The target was thioredoxin (thiol reductase) from unclassified Halobacteriales.

Target sequence: MSVRLKDFYADWCGPCKTQDPILEEVEEDWEAVEFQKVNVDEQQETANEYQVRSLPTLVVENDEGVVERFIGVTQRDDIETALERASA

Starting binder sequence: PPDFEEKIDKNPEFYMDLAYNLLREEGDPLLRELEEVARIGDEEEKRRRRKELFERFYKKYGQY

This is the structural model for those sequences.
Amino acid sequence: MSVRLKDFYADWCGPCKTQDPILEEVEEDWEAVEFQKVNVDEQQETANEYQVRSLPTLVVENDEGVVERFIGVTQRDDIETALERASA
Amino acid sequence: PPDFEEKIDKNPEFYMDLAYNLLREEGDPLLRELEEVARIGDEEEKRRRRKELFERFYKKYGQY
């Protein structure tokens, strides 16, 4: 199962800067997951497709579709739980 | 960037929502101006005020 995490962000988003180190730690432990950063100022169509209206927004998805969606700064435990479900 | 106005004008509700949620979370008084602009009925005035709003928003939070 191909697992992806999309991190919707913008350079002007303060809470996104809080999210960044949390994701960096998760990424170190989840090498099979593709972590994709989506800058909403550069990729508006993708942000609209996922109906993103608040930042940061994390979307965990696999080949079957969206598994989980997080609005706002999200802690490691919640992210990892979603990644486990997407991998199963 | 010279094309940020075009990006905002192409999808204004998207950017207004993003700014609203950020300014609310930050407790920034610029939120009141954003709400004021959102209620403007005249589209030409709304576009002008939105441009001014985002120039201030990006100066404070952004890359310009």
């Amino acid at each position: 199962m191909s697992v992806r995490l999309k991190d919707f962000y913008a350079d002007w988003c303060g809470p996104c800067k809080t999210q960044d180190p949390i994701l960096e730690e998760v990424e170190e432990d989840w090498e099979a997951v593709e972590f994709q950063k989506v800058n909403v100022d550069e990729q508006q169509e993708t942000a609209n497709e996922y109906q993103v209206r608040s930042l940061p927004t994390l979307v965990v998805e696999n080949d079957e579709g969206v598994v989980e969606r997080f609005i706002g700064v999200t802690q490691r435990d919640d992210i990892e739980t979603a990644l486990e479900r997407a991998s199963a | 960037p010279p094309d940020f106005e075009e990006k905002i004008d192409k999808n204004p509700e998207f950017y207004m929502d993003l700014a609203y949620n950020l300014l609310r979370e930050e407790g920034d008084p610029l939120l009141r101006e954003l709400e004021e602009v959102a209620r403007i009925g005249d589209e030409e005035e709304k576009r002008r005020r939105r441009k001014e709003l985002f120039e201030r928003f990006y100066k404070k939070y952004g890359q310009y």

Nothing was measured in a lab: every structure and every outcome came from computational prediction.

Adding F14E to the binder was predicted to weaken binding. F14, in the binder's second helix, had lain against target V40, A47 and R53, and with glutamate there the complex could not be modelled reliably. A carboxylate probably suited this largely nonpolar patch poorly, even with an arginine nearby. The starting design remained the running best.

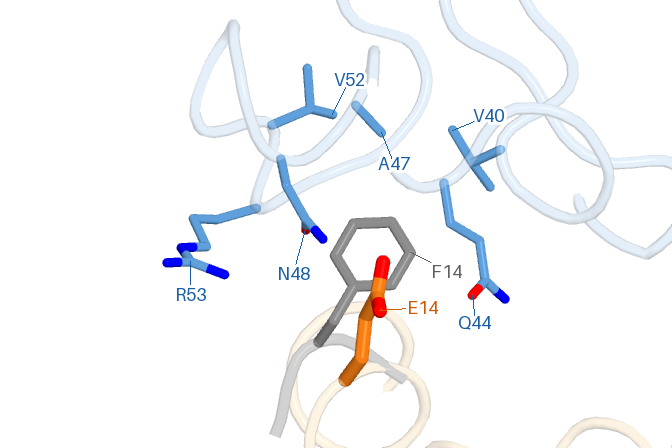
F14E near target V40, A47 and R53, with the old side chain in gray, the new one in orange and target residues in blue. Only one of the repeated predictions is pictured each time, with dashes for its possible hydrogen bonds; the description keeps to bonds found in a majority of the models.

In silico, the N21D+E26A+F57Y variant's affinity declined relative to the running best, and it was dropped. Binder N21 had hydrogen bonded to the backbone of target R53 and rested on S54, E26 had only grazed target P15, and F57, in the fourth helix, had packed on target W12. The variant gave no dependable binding geometry. Aspartate cannot donate a hydrogen bond as asparagine can, but no single replacement could be blamed.

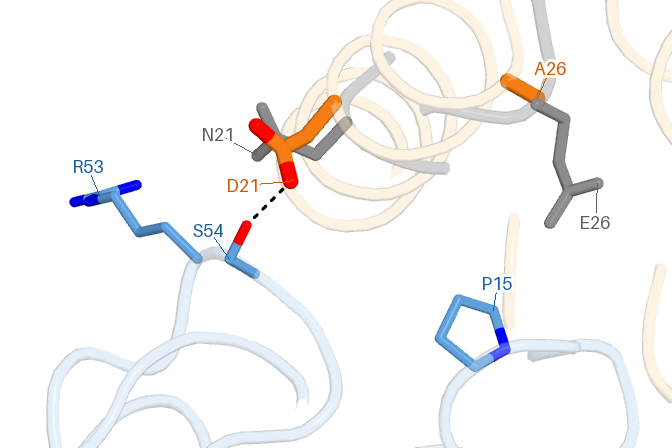
N21D and E26A, shown with target P15, R53 and S54.

K7L+L22G+E26L rendered the binder more potent at binding the target in the prediction, and this variant became the running best. In the first helix, L7 settled against target D41, where lysine had only brushed D41 and Q44. G22 and L26 made no lasting contact, although L22 had packed on target P15. Elsewhere, binder F4 and F54 came to lie on target W12, and binder Y61 on P15. The gain may have come from closer seating of these aromatic rings, but the three replacements shared the credit.

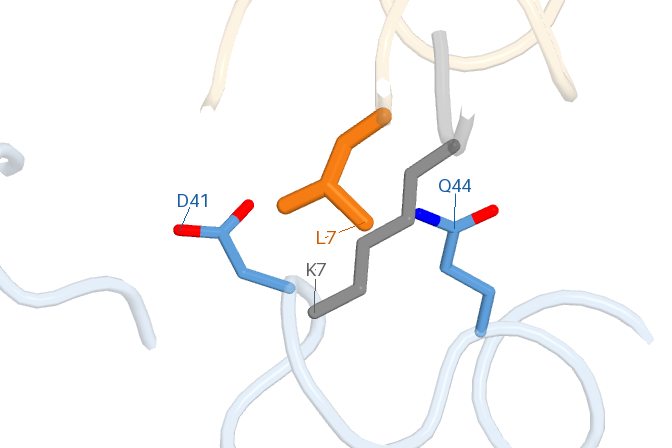
K7L beside target D41 and Q44.

With Y15H, predicted recognition of the target deteriorated sharply, so tyrosine stayed. Y15, in the binder's second helix, had hydrogen bonded to target D41 and Q44 and leaned on Q44. The histidine variant could not be placed on the target with confidence. Histidine can also form hydrogen bonds, but it probably lacked the reach of tyrosine's hydroxyl.

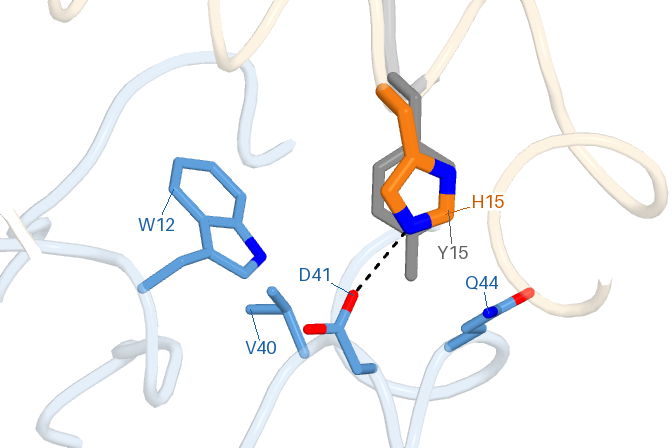
Y15H among target W12, V40, D41 and Q44.

In this binder, L7K+G22L+Q63M reduced predicted binding and was set aside. It restored two starting residues. K7 again only skimmed target D41 and Q44, while L22 packed on W12 and P15, and M63 reached target D11, where glutamine had had no regular partner. Meanwhile, binder F4, F54 and Y61 all lost their packing on W12. The new contacts apparently did not make up for those around the tryptophan, though the responsible replacement was not isolated.

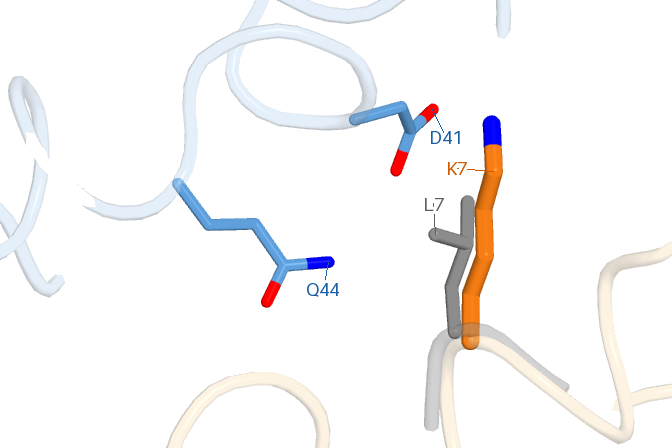
L7K beside target D41 and Q44.

The F54L variant's computed binding was far weaker than that of the running best, which kept F54. This fourth-helix phenylalanine had packed on target W12, and leucine left no trustworthy model of the complex. Since leucine is also hydrophobic, the size or flat face of the ring seemed to matter, either against the tryptophan or in supporting the binder's fold.

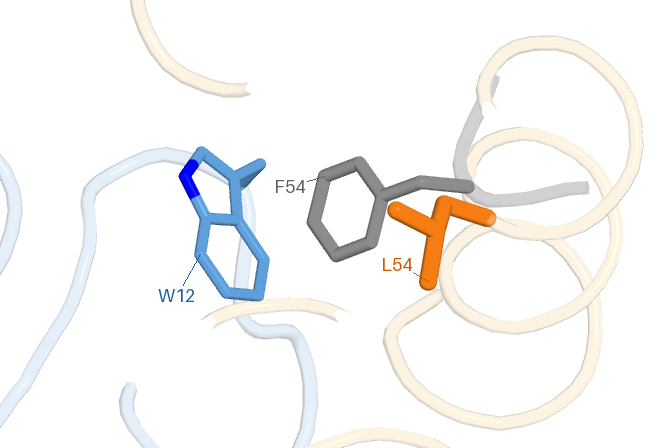
F54L next to target W12.

Adding Y64K was predicted to make binding about the same, and it was not adopted. At the binder's C-terminus, tyrosine had covered target G14 and P15, whereas lysine lay on P15 alone. Its aliphatic stem may have been enough at this edge of the interface.

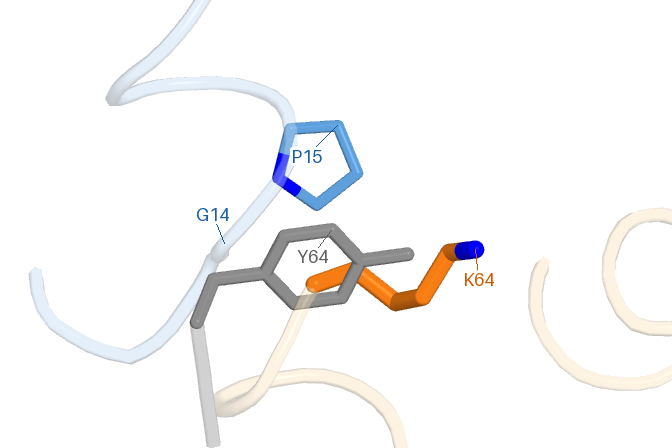
Y64K with target G14 and P15.

In silico, the D17K variant's affinity fell below that of the running best, so aspartate was retained. D17, in the binder's second helix, had both packed on target R53 and formed a salt bridge with it. Lysine kept the packing but lost the bridge, and setting a positive charge beside the arginine was probably unfavorable.

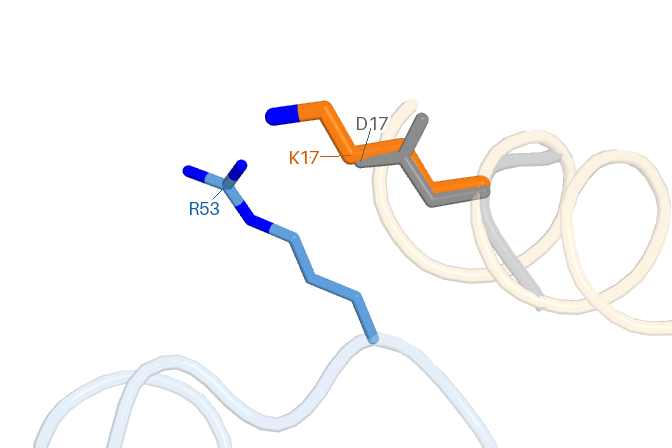
D17K next to target R53.

D17N rendered the binder much less potent in the prediction and was also discarded. Asparagine has nearly the shape of aspartate but no charge for a salt bridge with target R53, and no reliable bound arrangement emerged. Both replacements at this position pointed to a need for the negative charge. The contacts did not explain why the neutral residue fared worse than lysine.

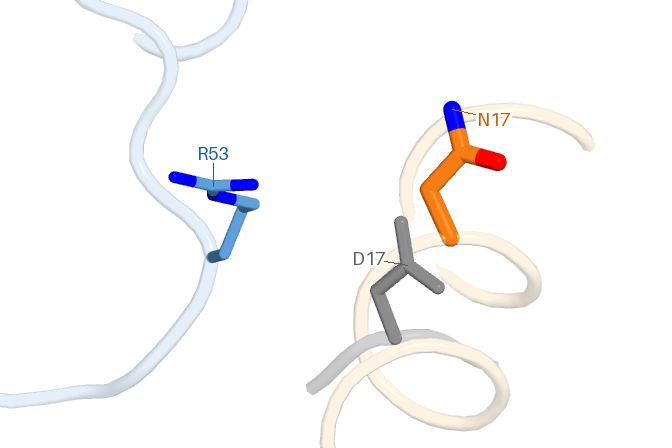
D17N next to target R53.

When F14V was made, modelled recognition of the target deteriorated greatly, and the running best stood. Binder F14 had spanned target V40 and A47, while valine left the binding geometry uncertain. Valine is nonpolar but short, and it is less favorable in a helix. Taken with F14E, this suggested that the position needed a large hydrophobic side chain.

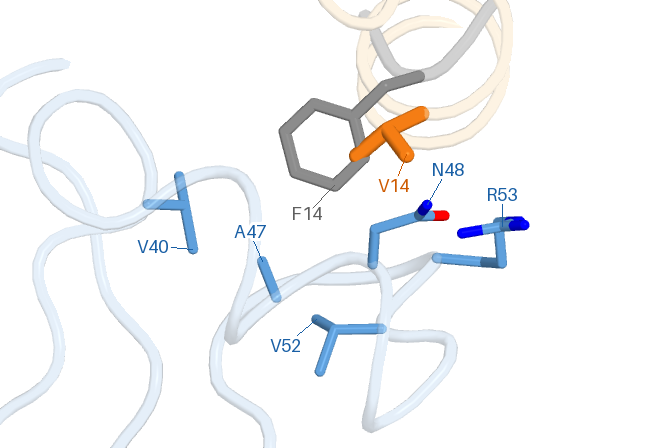
F14V facing target V40, A47 and R53.

In this binder, G62S boosted predicted binding and was carried into the running best. Near the end of the fourth helix, G62 had made a backbone-to-backbone hydrogen bond with target W12. Serine packed on W12, and although the hydrogen bond was not evident in this model, later ones showed both contacts. A small side chain plausibly added surface against the tryptophan and made the helix end less flexible.

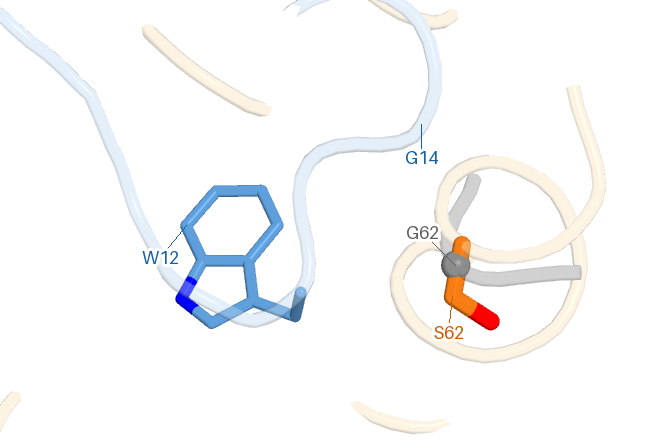
G62S with target W12 and G14.

The L18F variant's modelled binding was stronger than that of the running best, which it replaced. In the binder's second helix, L18 had sat among target W12, R53, S54 and L55. Phenylalanine kept all of these and also reached V40 and V52, although binder N21 no longer rested on S54. The larger ring probably filled the hydrophobic hollow beside W12 more completely.

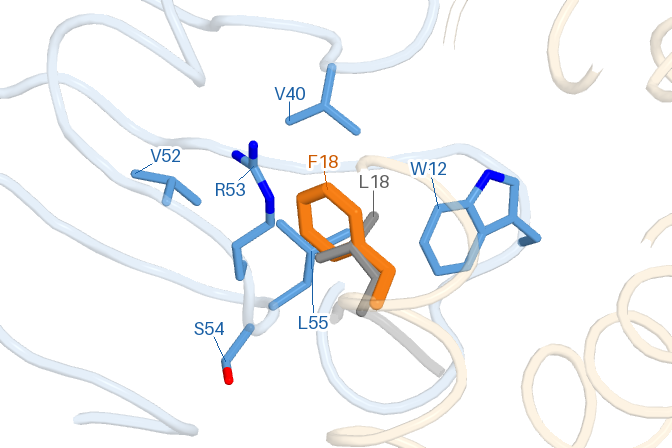
L18F among target W12, V40, V52, R53, S54 and L55.

Adding E25Y was expected to make binding weaker, and glutamate was kept. E25, further along the binder's second helix, had been in marginal contact with target P15 and L55, and tyrosine found no consistent partner. Such slight contacts did not account for the decline.

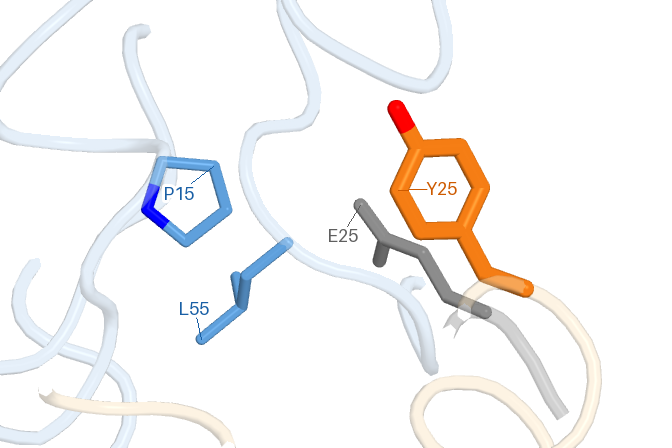
E25Y near target P15 and L55.

In silico, the D17N+F54Y+S62G variant's affinity dropped far below that of the running best, and none of its replacements was kept. Binder D17 had formed the salt bridge to target R53, F54 had packed on W12, and S62 had both packed on W12 and bonded to its backbone. The variant could not be positioned reliably. D17N had been very costly alone and S62G undid an earlier gain, so the effect of the added hydroxyl at position 54 remained unknown.

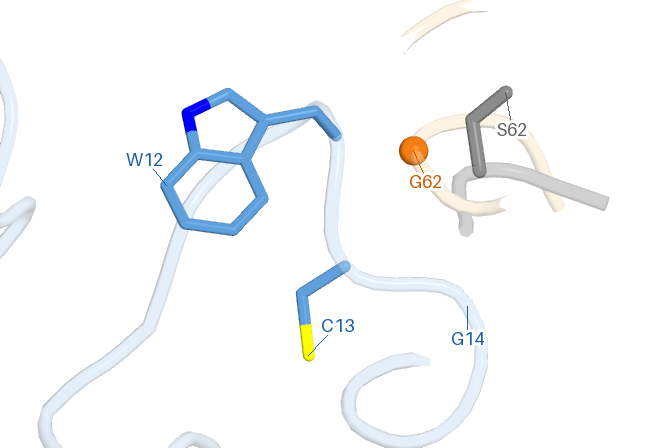
S62G with target W12, C13 and G14, the variant laid onto the earlier design's pose.

F18H+N21T+F57L rendered the binder far less potent in the model and was rejected. Binder H18 still lay on target W12, R53, S54 and L55 and hydrogen bonded to the backbone of R53 and S54, but it no longer reached V40 or V52. T21 lost asparagine's bond to the R53 backbone, and L57 only grazed W12, on which F57 had packed.

The binder also shifted. Its Y15, E25 and L26 met target W12, P15 and G14, respectively, while its N11 lost a hydrogen bond to Q44 and its F14 left Q44 and A47. The new contacts apparently could not offset the losses, though the cost could not be divided among the replacements.

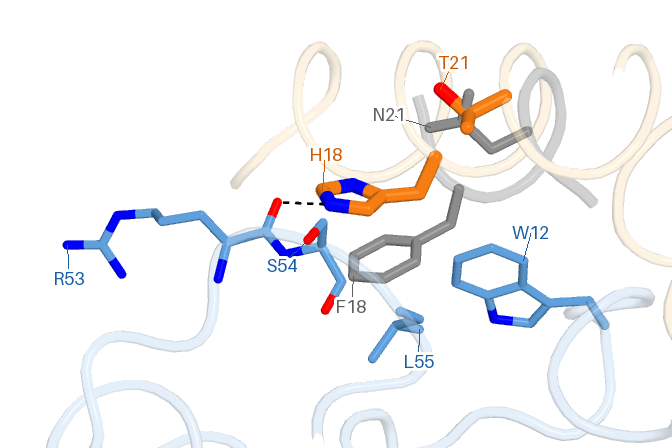
F18H and N21T with target W12, R53, S54 and L55, the old binder laid onto the new pose.

With N21K, computed recognition of the target deteriorated markedly, so asparagine stayed. Binder N21 had hydrogen bonded to the backbone of target R53, whereas lysine made only glancing contact with R53 and S54. Binder F14 picked up a contact with target N48, which did not compensate. The short amide seemed well matched to that backbone, consistent with the declines of the variants containing D21 or T21.

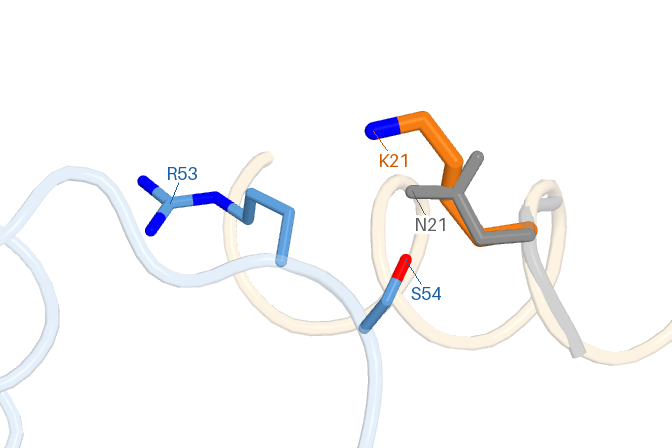
N21K near target R53 and S54.

In this binder, Y15L greatly reduced predicted binding and was not kept. Leucine's side chain could not make the hydrogen bonds from binder Y15 to target D41 and Q44, and no credible complex was obtained. Together with Y15H, this suggested that the site needed both tyrosine's length and its polar tip.

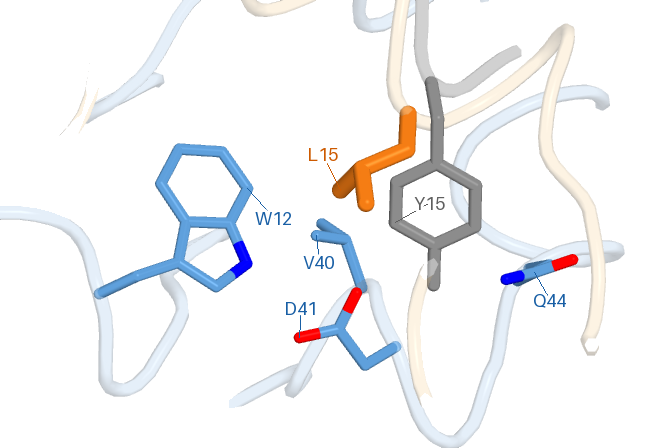
Y15L among target W12, V40, D41 and Q44.

The best design overall was the starting binder with K7L+L18F+L22G+E26L+G62S. Its predicted binding was far better than at the start, and its interface was modelled with confidence.

Final binder sequence: PPDFEELIDKNPEFYMDFAYNGLRELGDPLLRELEEVARIGDEEEKRRRRKELFERFYKKYSQY

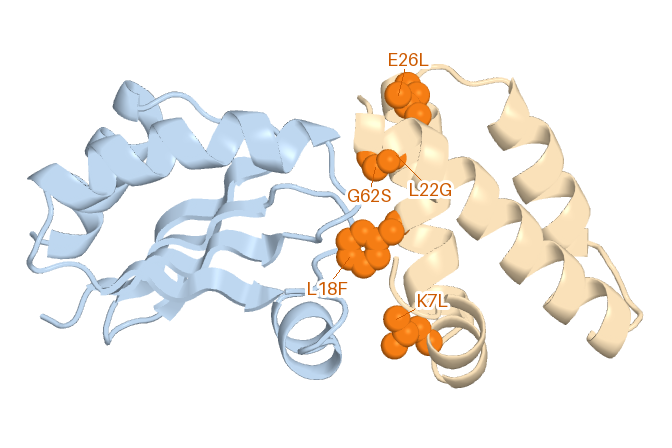
The final complex, with the target in pale blue, the binder in pale orange and the side chains that differ from the start as orange spheres.

The predictions favored a binder that surrounded target W12 with aromatic rings, here F4, F18, F54, F57, Y58 and Y61, with a small serine at position 62 alongside. Binder Y61 also packed on target C13 and P15 and hydrogen bonded to the backbone of G14 and L55. Large nonpolar rings were preferred at binder position 18, reaching target V40 and V52, and at position 14, covering V40 and A47. The favored polar contacts were specific: binder Y15 to target D41 and Q44, an acidic D17 to R53, and the N21 amide to the R53 backbone. Binder L7, G22 and L26 were supported only as a group, and position 64 tolerated lysine.

The changes to avoid, according to the predictions, were shrinking the rings at binder positions 14 or 54, putting a negative charge at 14, replacing Y15 with a shorter residue, neutralizing or reversing the charge at 17, giving up the amide at 21, and introducing tyrosine at 25.